# A minibinder against archaeal VapC ribonuclease

The binder covered a largely helical face of VapC, a ribonuclease from Archaea, where charged side chains and loops surround a nonpolar patch. The second helix of the 80-residue minibinder lay across this surface. All structures and binding outcomes here came from computation, not experiment.

Target sequence: MSVFIDTGAFLAYRNKKDKYHEIANKLFKDALKGKYGQIYTSDYIYDEALTLALARTNNIEVAIDISGVILSPRIKMIFVDTGLLEKSTKTFKQYSGRNLSFTDAVSIEIMNEFEIEKYLGFDAHFSEIVEQVSQELKG

Starting binder: MKKSNLPPSATPEERKKRRKELIAEFKADIRALIRKIKEVIRRYENGEISEDQFDDKMNHLETQLIIILSFYGDELEKAA

Predicted starting complex, target first:
């Protein structure tokens, strides 16, 4: 059992103004406690999360805090290599018209390659492709 | 010290050594976290940060505590 954590989850749990803050805070802490097994993310998510955290909060400390969490022993950060890029490009083309970013395509390919069944994030486009853990909390 | 896994063929003596290392590392990580908590409290009491900033920093420190407890709990169980 394993879970892939997306940019939106990292951003939401660190921003009280985010509409997903309370849900993200609960789900993220549950994941760190081991509820969803091994936690994965990617270097692409690392880049996006830190960049957007700084841009949205204007606070470098929030971005550095997110860096520390991703680099902790609880999270496995997958580095995108050339082979993964080639597969992700095909996926990116396959899902044209679904408004998926290339980072989303990379995430999908990582989940496929590592047989990651669960997704922690709030991107509605992913709800049609992968099982989102946030749907278990419907309230 | 590196936070590496115990080899599958570890002897009882190697397991005992690993447990001692893990306990020492755990204590160090907890002491570091306590220092961070004290600093956040000090800054709030001195008016250097707002209540919202204090809440956010404490939420993050709770996340760090969860990581510490989960990691060392798992590693000590493996070294039992």
């Amino acid at each position: 059992m394993s879970v892939f954590i997306d940019t939106g989850a990292f951003l939401a749990y660190r921003n009280k103004k985010d509409k997903y803050h309370e849900i993200a805070n609960k789900l993220f802490k549950d994941a760190l406690k081991g509820k969803y097994g091994q936690i994965y993310t990617s270097d692409y998510i690392y880049d996006e999360a830190l960049t957007l955290a700084l841009a949205r909060t204007n606070n470098i400390e929030v971005a550095i805090d997110i860096s520390g969490v991703i680099l902790s022993p609880r999270i496995k950060m997958i580095f995108v290599d050339t082979g993964l890029l080639e597969k992700s490009t095909k996926t990116f083309k396959q899902y044209s018209g679904r408004n998926l970013s290339f980072t989303d395509a990379v995430s999908i390919e990582i989940m496929n390659e590592f047989e990651i069944e669960k997704y922690l994030g709030f991107d509605a486009h992913f709800s049609e492709i992968v099982e989102q853990v946030s749907q278990e909390l419907k309230g | 010290m590196k936070k590496s896994n115990l080899p599958p063929s570890a002897t009882p003596e190697e397991r005992k050594k690993r447990r001692k290392e893990l306990i020492a590392e755990f204590k160090a990580d907890i002491r570091a976290l306590i220092r961070k908590i004290k600093e956040v409290i000090r800054r709030y009491e001195n008016g250097e940060i707002s209540e919202d900033q204090f809440d956010d920093k404490m939420n993050h420190l709770e996340t760090q505590l969860i990581i510490i407890l989960s990691f060392y709990g798992d590693e000590l169980e493996k070294a039992a």

Each round made substitutions in the working design, the best binder so far, and was compared with it.

## Charged residues and the target's P73 loop

Round 1 changed D to K at position 56 and K to R at position 57, which had formed salt bridges with target R14 and E61, respectively. For this variant, predicted binding was far worse. No reliable pose emerged. Lysine facing the positive R14 may have been repelled, though the substitutions were not separated.

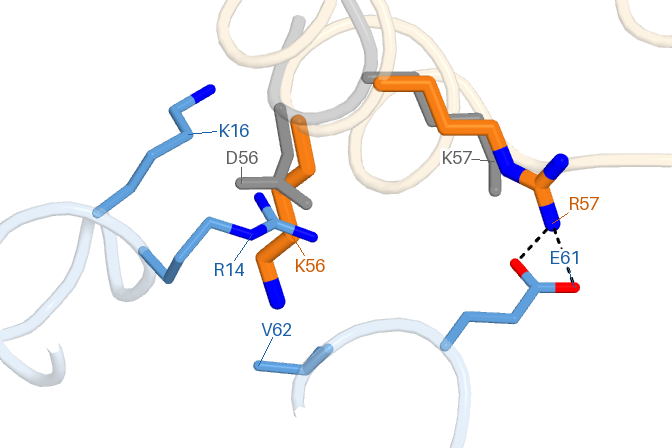
D to K at 56 and K to R at 57 near target R14, K16 and E61, with old side chains gray, new ones orange and target residues blue. Dashes in these pictures mark polar contacts in a single prediction; some don't hold up in repeat predictions, and the text doesn't count them.

Round 2 changed R to Y at position 43, which had grazed target E61, and E to K at position 62, which had paired with target K29. The pair seemed to diminish predicted affinity sharply. The binder's placement became uncertain, possibly because like charges had replaced a salt bridge.

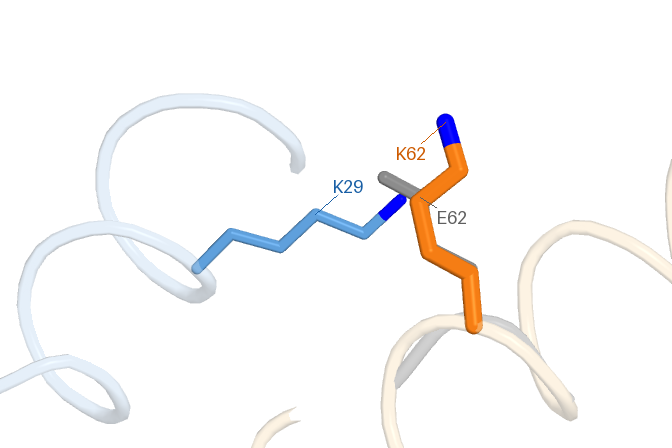
E to K at 62 beside target K29.

Round 3 changed D to G at position 56, the partner of target R14, and F to L at position 71, which had rested on target P73. With these, the modelled association seemed to hold, and the working design stayed unchanged. Glycine lost the salt bridge, while leucine reached target P73 and R74. That bridge was apparently dispensable, unless the leucine compensated.

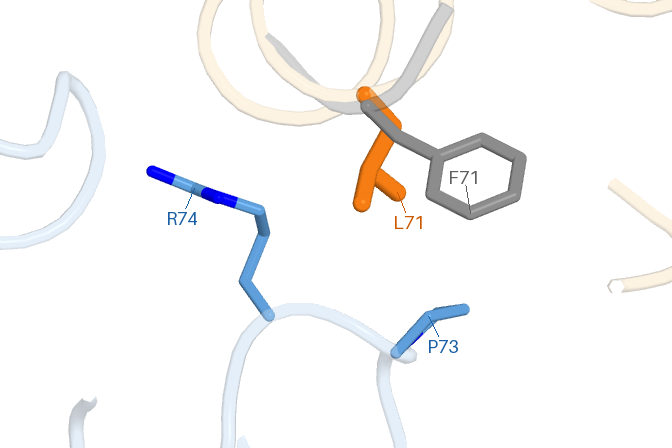
F to L at 71 beside target P73 and R74.

## The patch around target Y13 and L32

Round 4 changed H to R at position 60 and T to W at position 63. The histidine had lain against target R14 and D65; the threonine had skimmed target Y13, F28, K29, L32 and V69. The computed verdict was much weaker binding. No dependable pose was found. Tryptophan may have overfilled the patch, or arginine repelled R14.

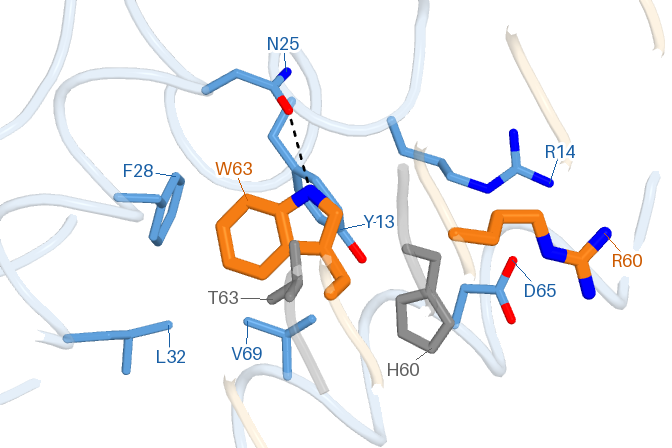
T to W at 63 and H to R at 60 among target Y13, R14, F28, L32 and D65.

Round 5 changed H to F at position 60, beside target R14 and D65, and I to G at position 67, which had packed against target L32, V69, S72 and R74. So changed, the binder was expected to bind worse. Phenylalanine added contact with target Y13 and V69, but glycine left its neighbours almost uncovered, plausibly costing more than the ring gained.

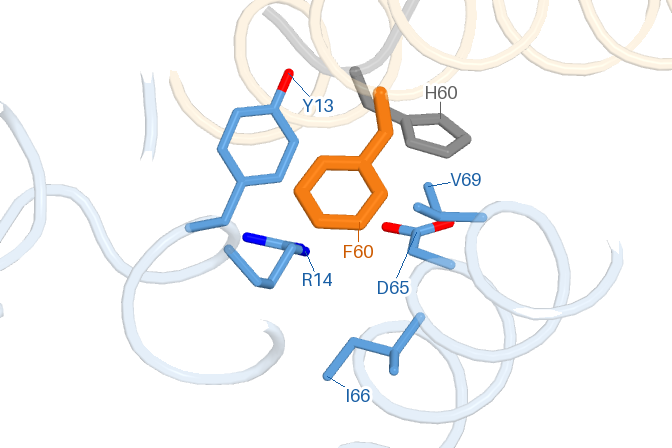
H to F at 60 among target Y13, R14, D65 and V69.

Round 6 changed K to P at position 3, a loop residue without steady target contact, and T to I at position 63, which had only skimmed the nonpolar patch. For this variant, predicted binding was better, and it became the working design. Isoleucine packed against target Y13, F28, K29 and L32, while binder P3 and M1 settled on target P73. Replacing a hydroxyl with hydrocarbon probably suited the patch, though the proline may have shared the credit.

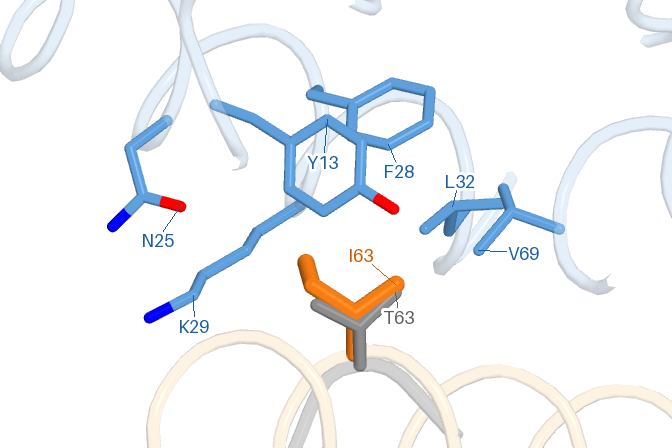
T to I at 63 among target Y13, F28, K29 and L32.

## Along the binder's second helix

Round 7 changed D to M at position 56 and I to R at position 66. The aspartate had touched target N15 and hydrogen-bonded to the K16 backbone; the isoleucine had lain against target K29, L32 and K33. Together they seemed to cut predicted affinity greatly. No trustworthy pose remained. Arginine between two lysines was a plausible cause, as was losing a hydrogen-bond acceptor.

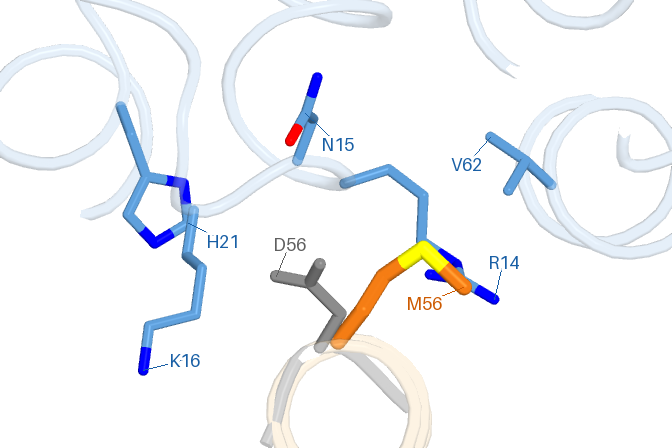
D to M at 56 near target R14, N15 and K16, with the variant laid onto the earlier design's pose.

Round 8 changed Q to M at position 64, which had brushed target G68 and V69, and G to S at position 73, which had no steady contact. With these, the modelled association seemed to improve, and both were carried forward. Methionine only grazed target V69, serine stayed clear, and binder D56 gained contact with target R14. These contacts hardly explained the gain; replacing glycine may have steadied the helix.

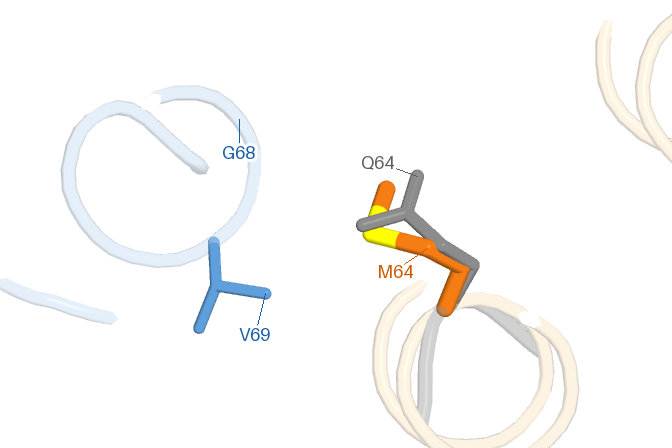
Q to M at 64 near target G68 and V69.

Round 9 changed I to L at position 66, against target K29, L32 and K33, and F to M at position 71, against target P73. The computed verdict was weaker binding. Methionine kept its contact, but leucine lost K33, and binder S70 traded its hydrogen bond to the target's L32 backbone for one to R74. Side-chain shape seemed to matter beyond nonpolar character.

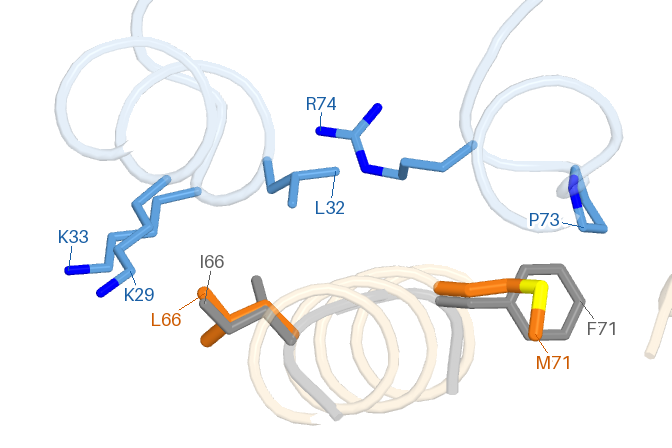
I to L at 66 and F to M at 71 near target K29, L32, K33 and P73.

Round 10 changed D to P at position 56, which had contacted target R14, N15 and K16, and I to L at position 67, against target L32, V69, S72 and R74. So changed, the binder was expected to bind far worse. Proline touched only K16, without the hydrogen bond, and leucine lost V69. Proline may also have distorted the helix.

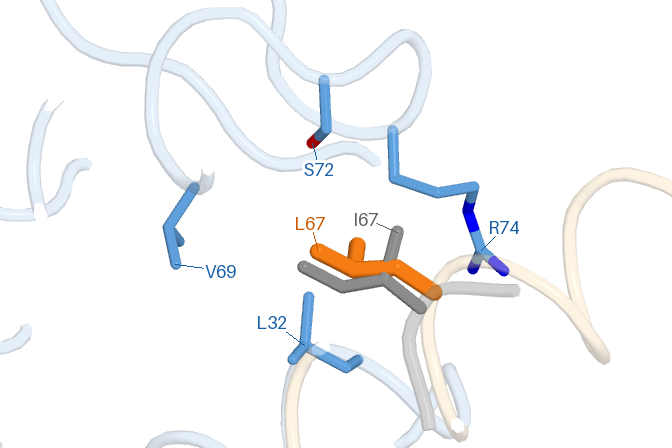
I to L at 67 among target L32, V69, S72 and R74.

## The polar site at target N25

Round 11 changed N to D at position 59 and S to A at position 70. The asparagine had hydrogen-bonded to target N25 and the Y13 backbone, the serine to the target's L32 backbone. For this variant, predicted binding was far worse. These bonds vanished, as did binder D52's salt bridges with target K16 and K17. Neither new side chain could donate a hydrogen bond, a likely handicap.

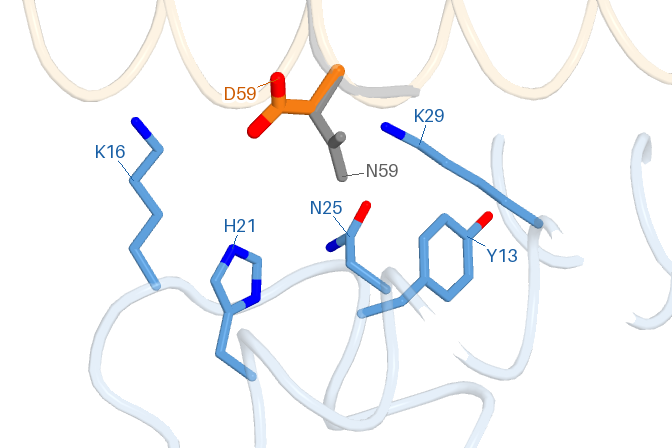
N to D at 59 near target Y13, K16, H21 and N25.

Round 12 changed N to E at position 59, bonded to target Y13 and N25, and I to L at position 63, on the nonpolar patch. The pair seemed to diminish predicted affinity sharply. Leucine kept the patch contacts and added target V69, whereas glutamate bonded to target H21 instead. The lost amide was the likelier cause.

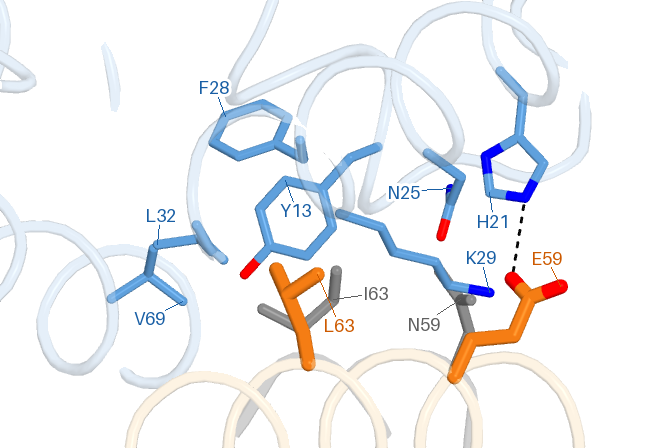
I to L at 63 and N to E at 59 near target Y13, H21, N25, F28 and L32.

Round 13 changed N to D at position 59, the partner of target Y13 and N25, and F to V at position 71, on target P73. With these, the modelled association seemed to deteriorate badly. Valine still reached P73, although binder P3 no longer did, and aspartate merely brushed target K16. Binder S70 was retained this time, pointing further toward position 59.

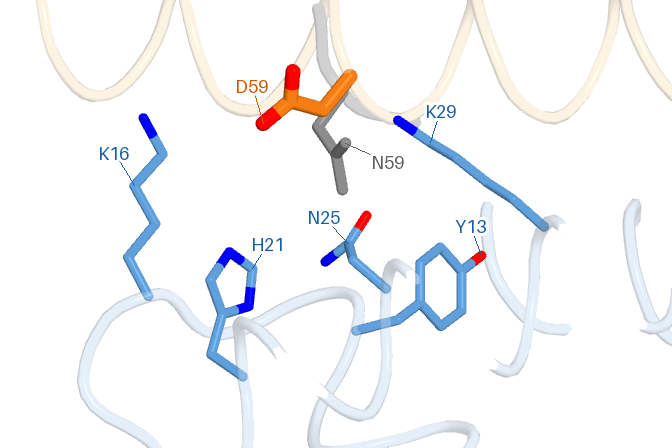
N to D at 59 near target Y13, K16, H21 and N25.

## The target loops bearing K16 and R74

Round 14 changed D to E at position 56, against target R14, N15 and K16, and D to Y at position 74, which had paired with target R74. The computed verdict was steady binding, and neither was kept. Glutamate preserved the backbone hydrogen bond and formed a salt bridge with R14, while tyrosine found no steady partner. The bridge to R74 was perhaps expendable, or offset by the new one.

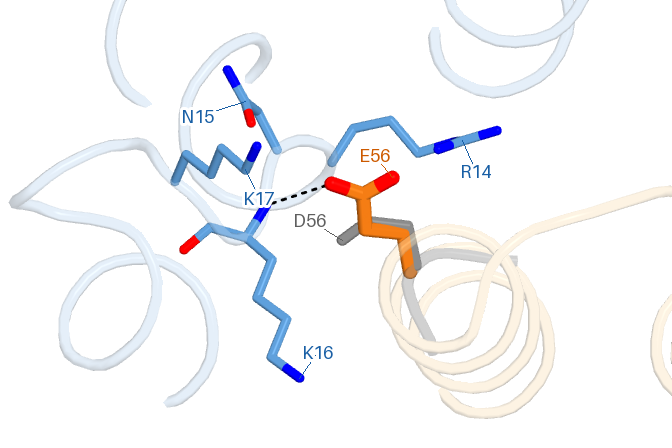
D to E at 56 beside target R14, N15, K16 and K17.

Round 15 changed I to F at position 67, against target L32, V69, S72 and R74, and F to L at position 71, on target P73. So changed, the binder was expected to bind far worse. Both kept their partners, though binder P3 left P73, so contacts explained little. Since leucine at 71 had been tolerated in round 3, the bulky ring at 67 was the stronger suspect.

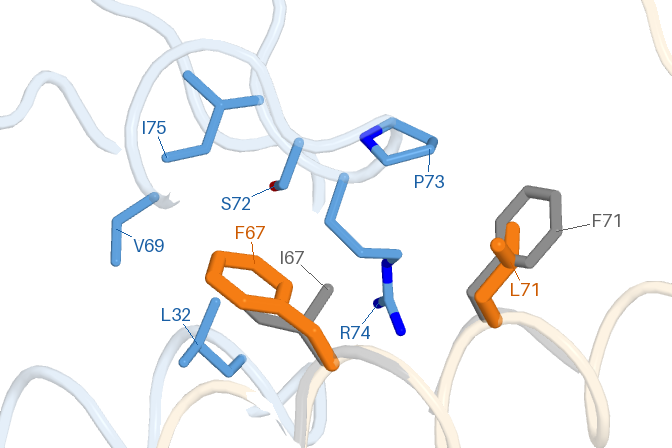
I to F at 67 and F to L at 71 near target L32, V69, P73 and R74.

## The target helix from H21 to K33

Round 16 changed D to G at position 55, paired with target K16, and N to V at position 59, bonded to target Y13 and N25. For this variant, predicted binding was worse. Glycine lost the salt bridge, and valine lay against target H21 without hydrogen bonds. The drop was smaller than with acids at 59, hinting that negative charge there carried an extra cost.

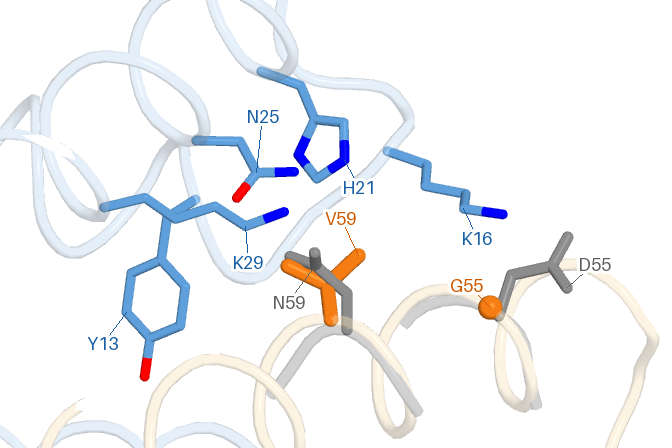
N to V at 59 and D to G at 55 near target Y13, K16, H21 and N25.

Round 17 changed N to E at position 59, the link to target Y13 and N25, and I to V at position 66, against target K29, L32 and K33. Together they seemed to cut predicted affinity greatly. Glutamate again turned to target H21, valine lost K29, and binder D52 lost target K16 and K17. The asparagine may have helped hold that end of the helix in place.

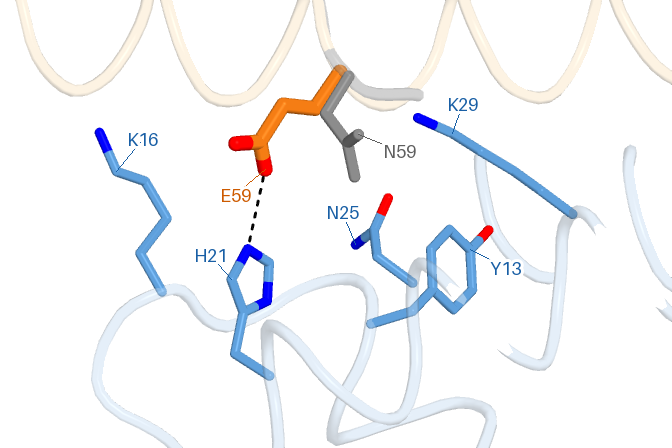
N to E at 59 near target Y13, K16, H21 and N25.

Round 18 changed E to L at position 62, paired with target K29, and I to A at position 66, against target K29, L32 and K33. With these, the modelled association seemed to deteriorate. Leucine made no steady contact, alanine only grazed L32, and binder I63 lost target F28 and L32. The lost salt bridge and thinner packing probably both contributed.

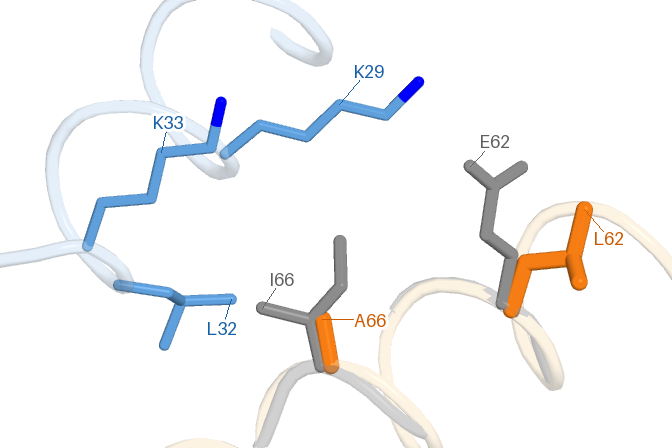
I to A at 66 and E to L at 62 near target K29, L32 and K33.

## What the target wants from a binder

The best design came from round 8 and carried K to P at position 3, T to I at 63, Q to M at 64 and G to S at 73. Its interface was modelled with confidence, and its predicted binding was far better than the starting design's.

Final binder: MKPSNLPPSATPEERKKRRKELIAEFKADIRALIRKIKEVIRRYENGEISEDQFDDKMNHLEIMLIIILSFYSDELEKAA

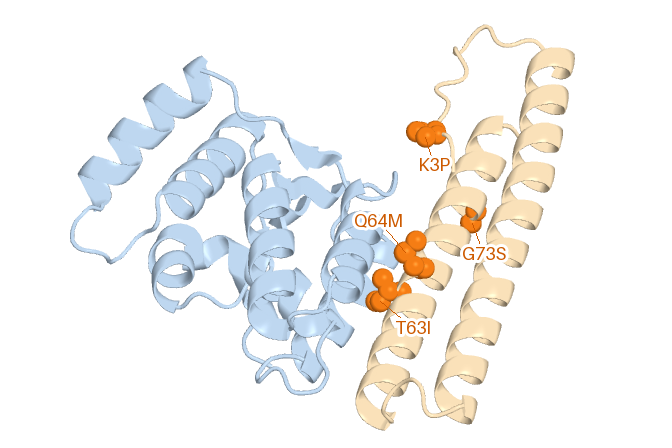
The whole final complex, with the target pale blue, the binder pale orange and side chains that differ from the start as orange spheres.

Because substitutions came in pairs, preferences at single positions remained inferences. The predictions favored isoleucines at binder positions 63, 66 and 67, covering the patch around target L32, and asparagine at 59, bonding to target N25 and the Y13 backbone. The best design also kept binder H60 against target Y13 and D65, S70 bonded to the target's L32 backbone, and acids at 52, 55 and 62 facing target lysines. Binder P3 and F71 covered target P73.

Position 56 tolerated glutamate or glycine, 71 leucine, and 74 tyrosine, each in one pairing. The predictions argued against acids at 59, positive charges facing the target's lysines and arginines, proline within the contact helix, and large rings at 63 or 67.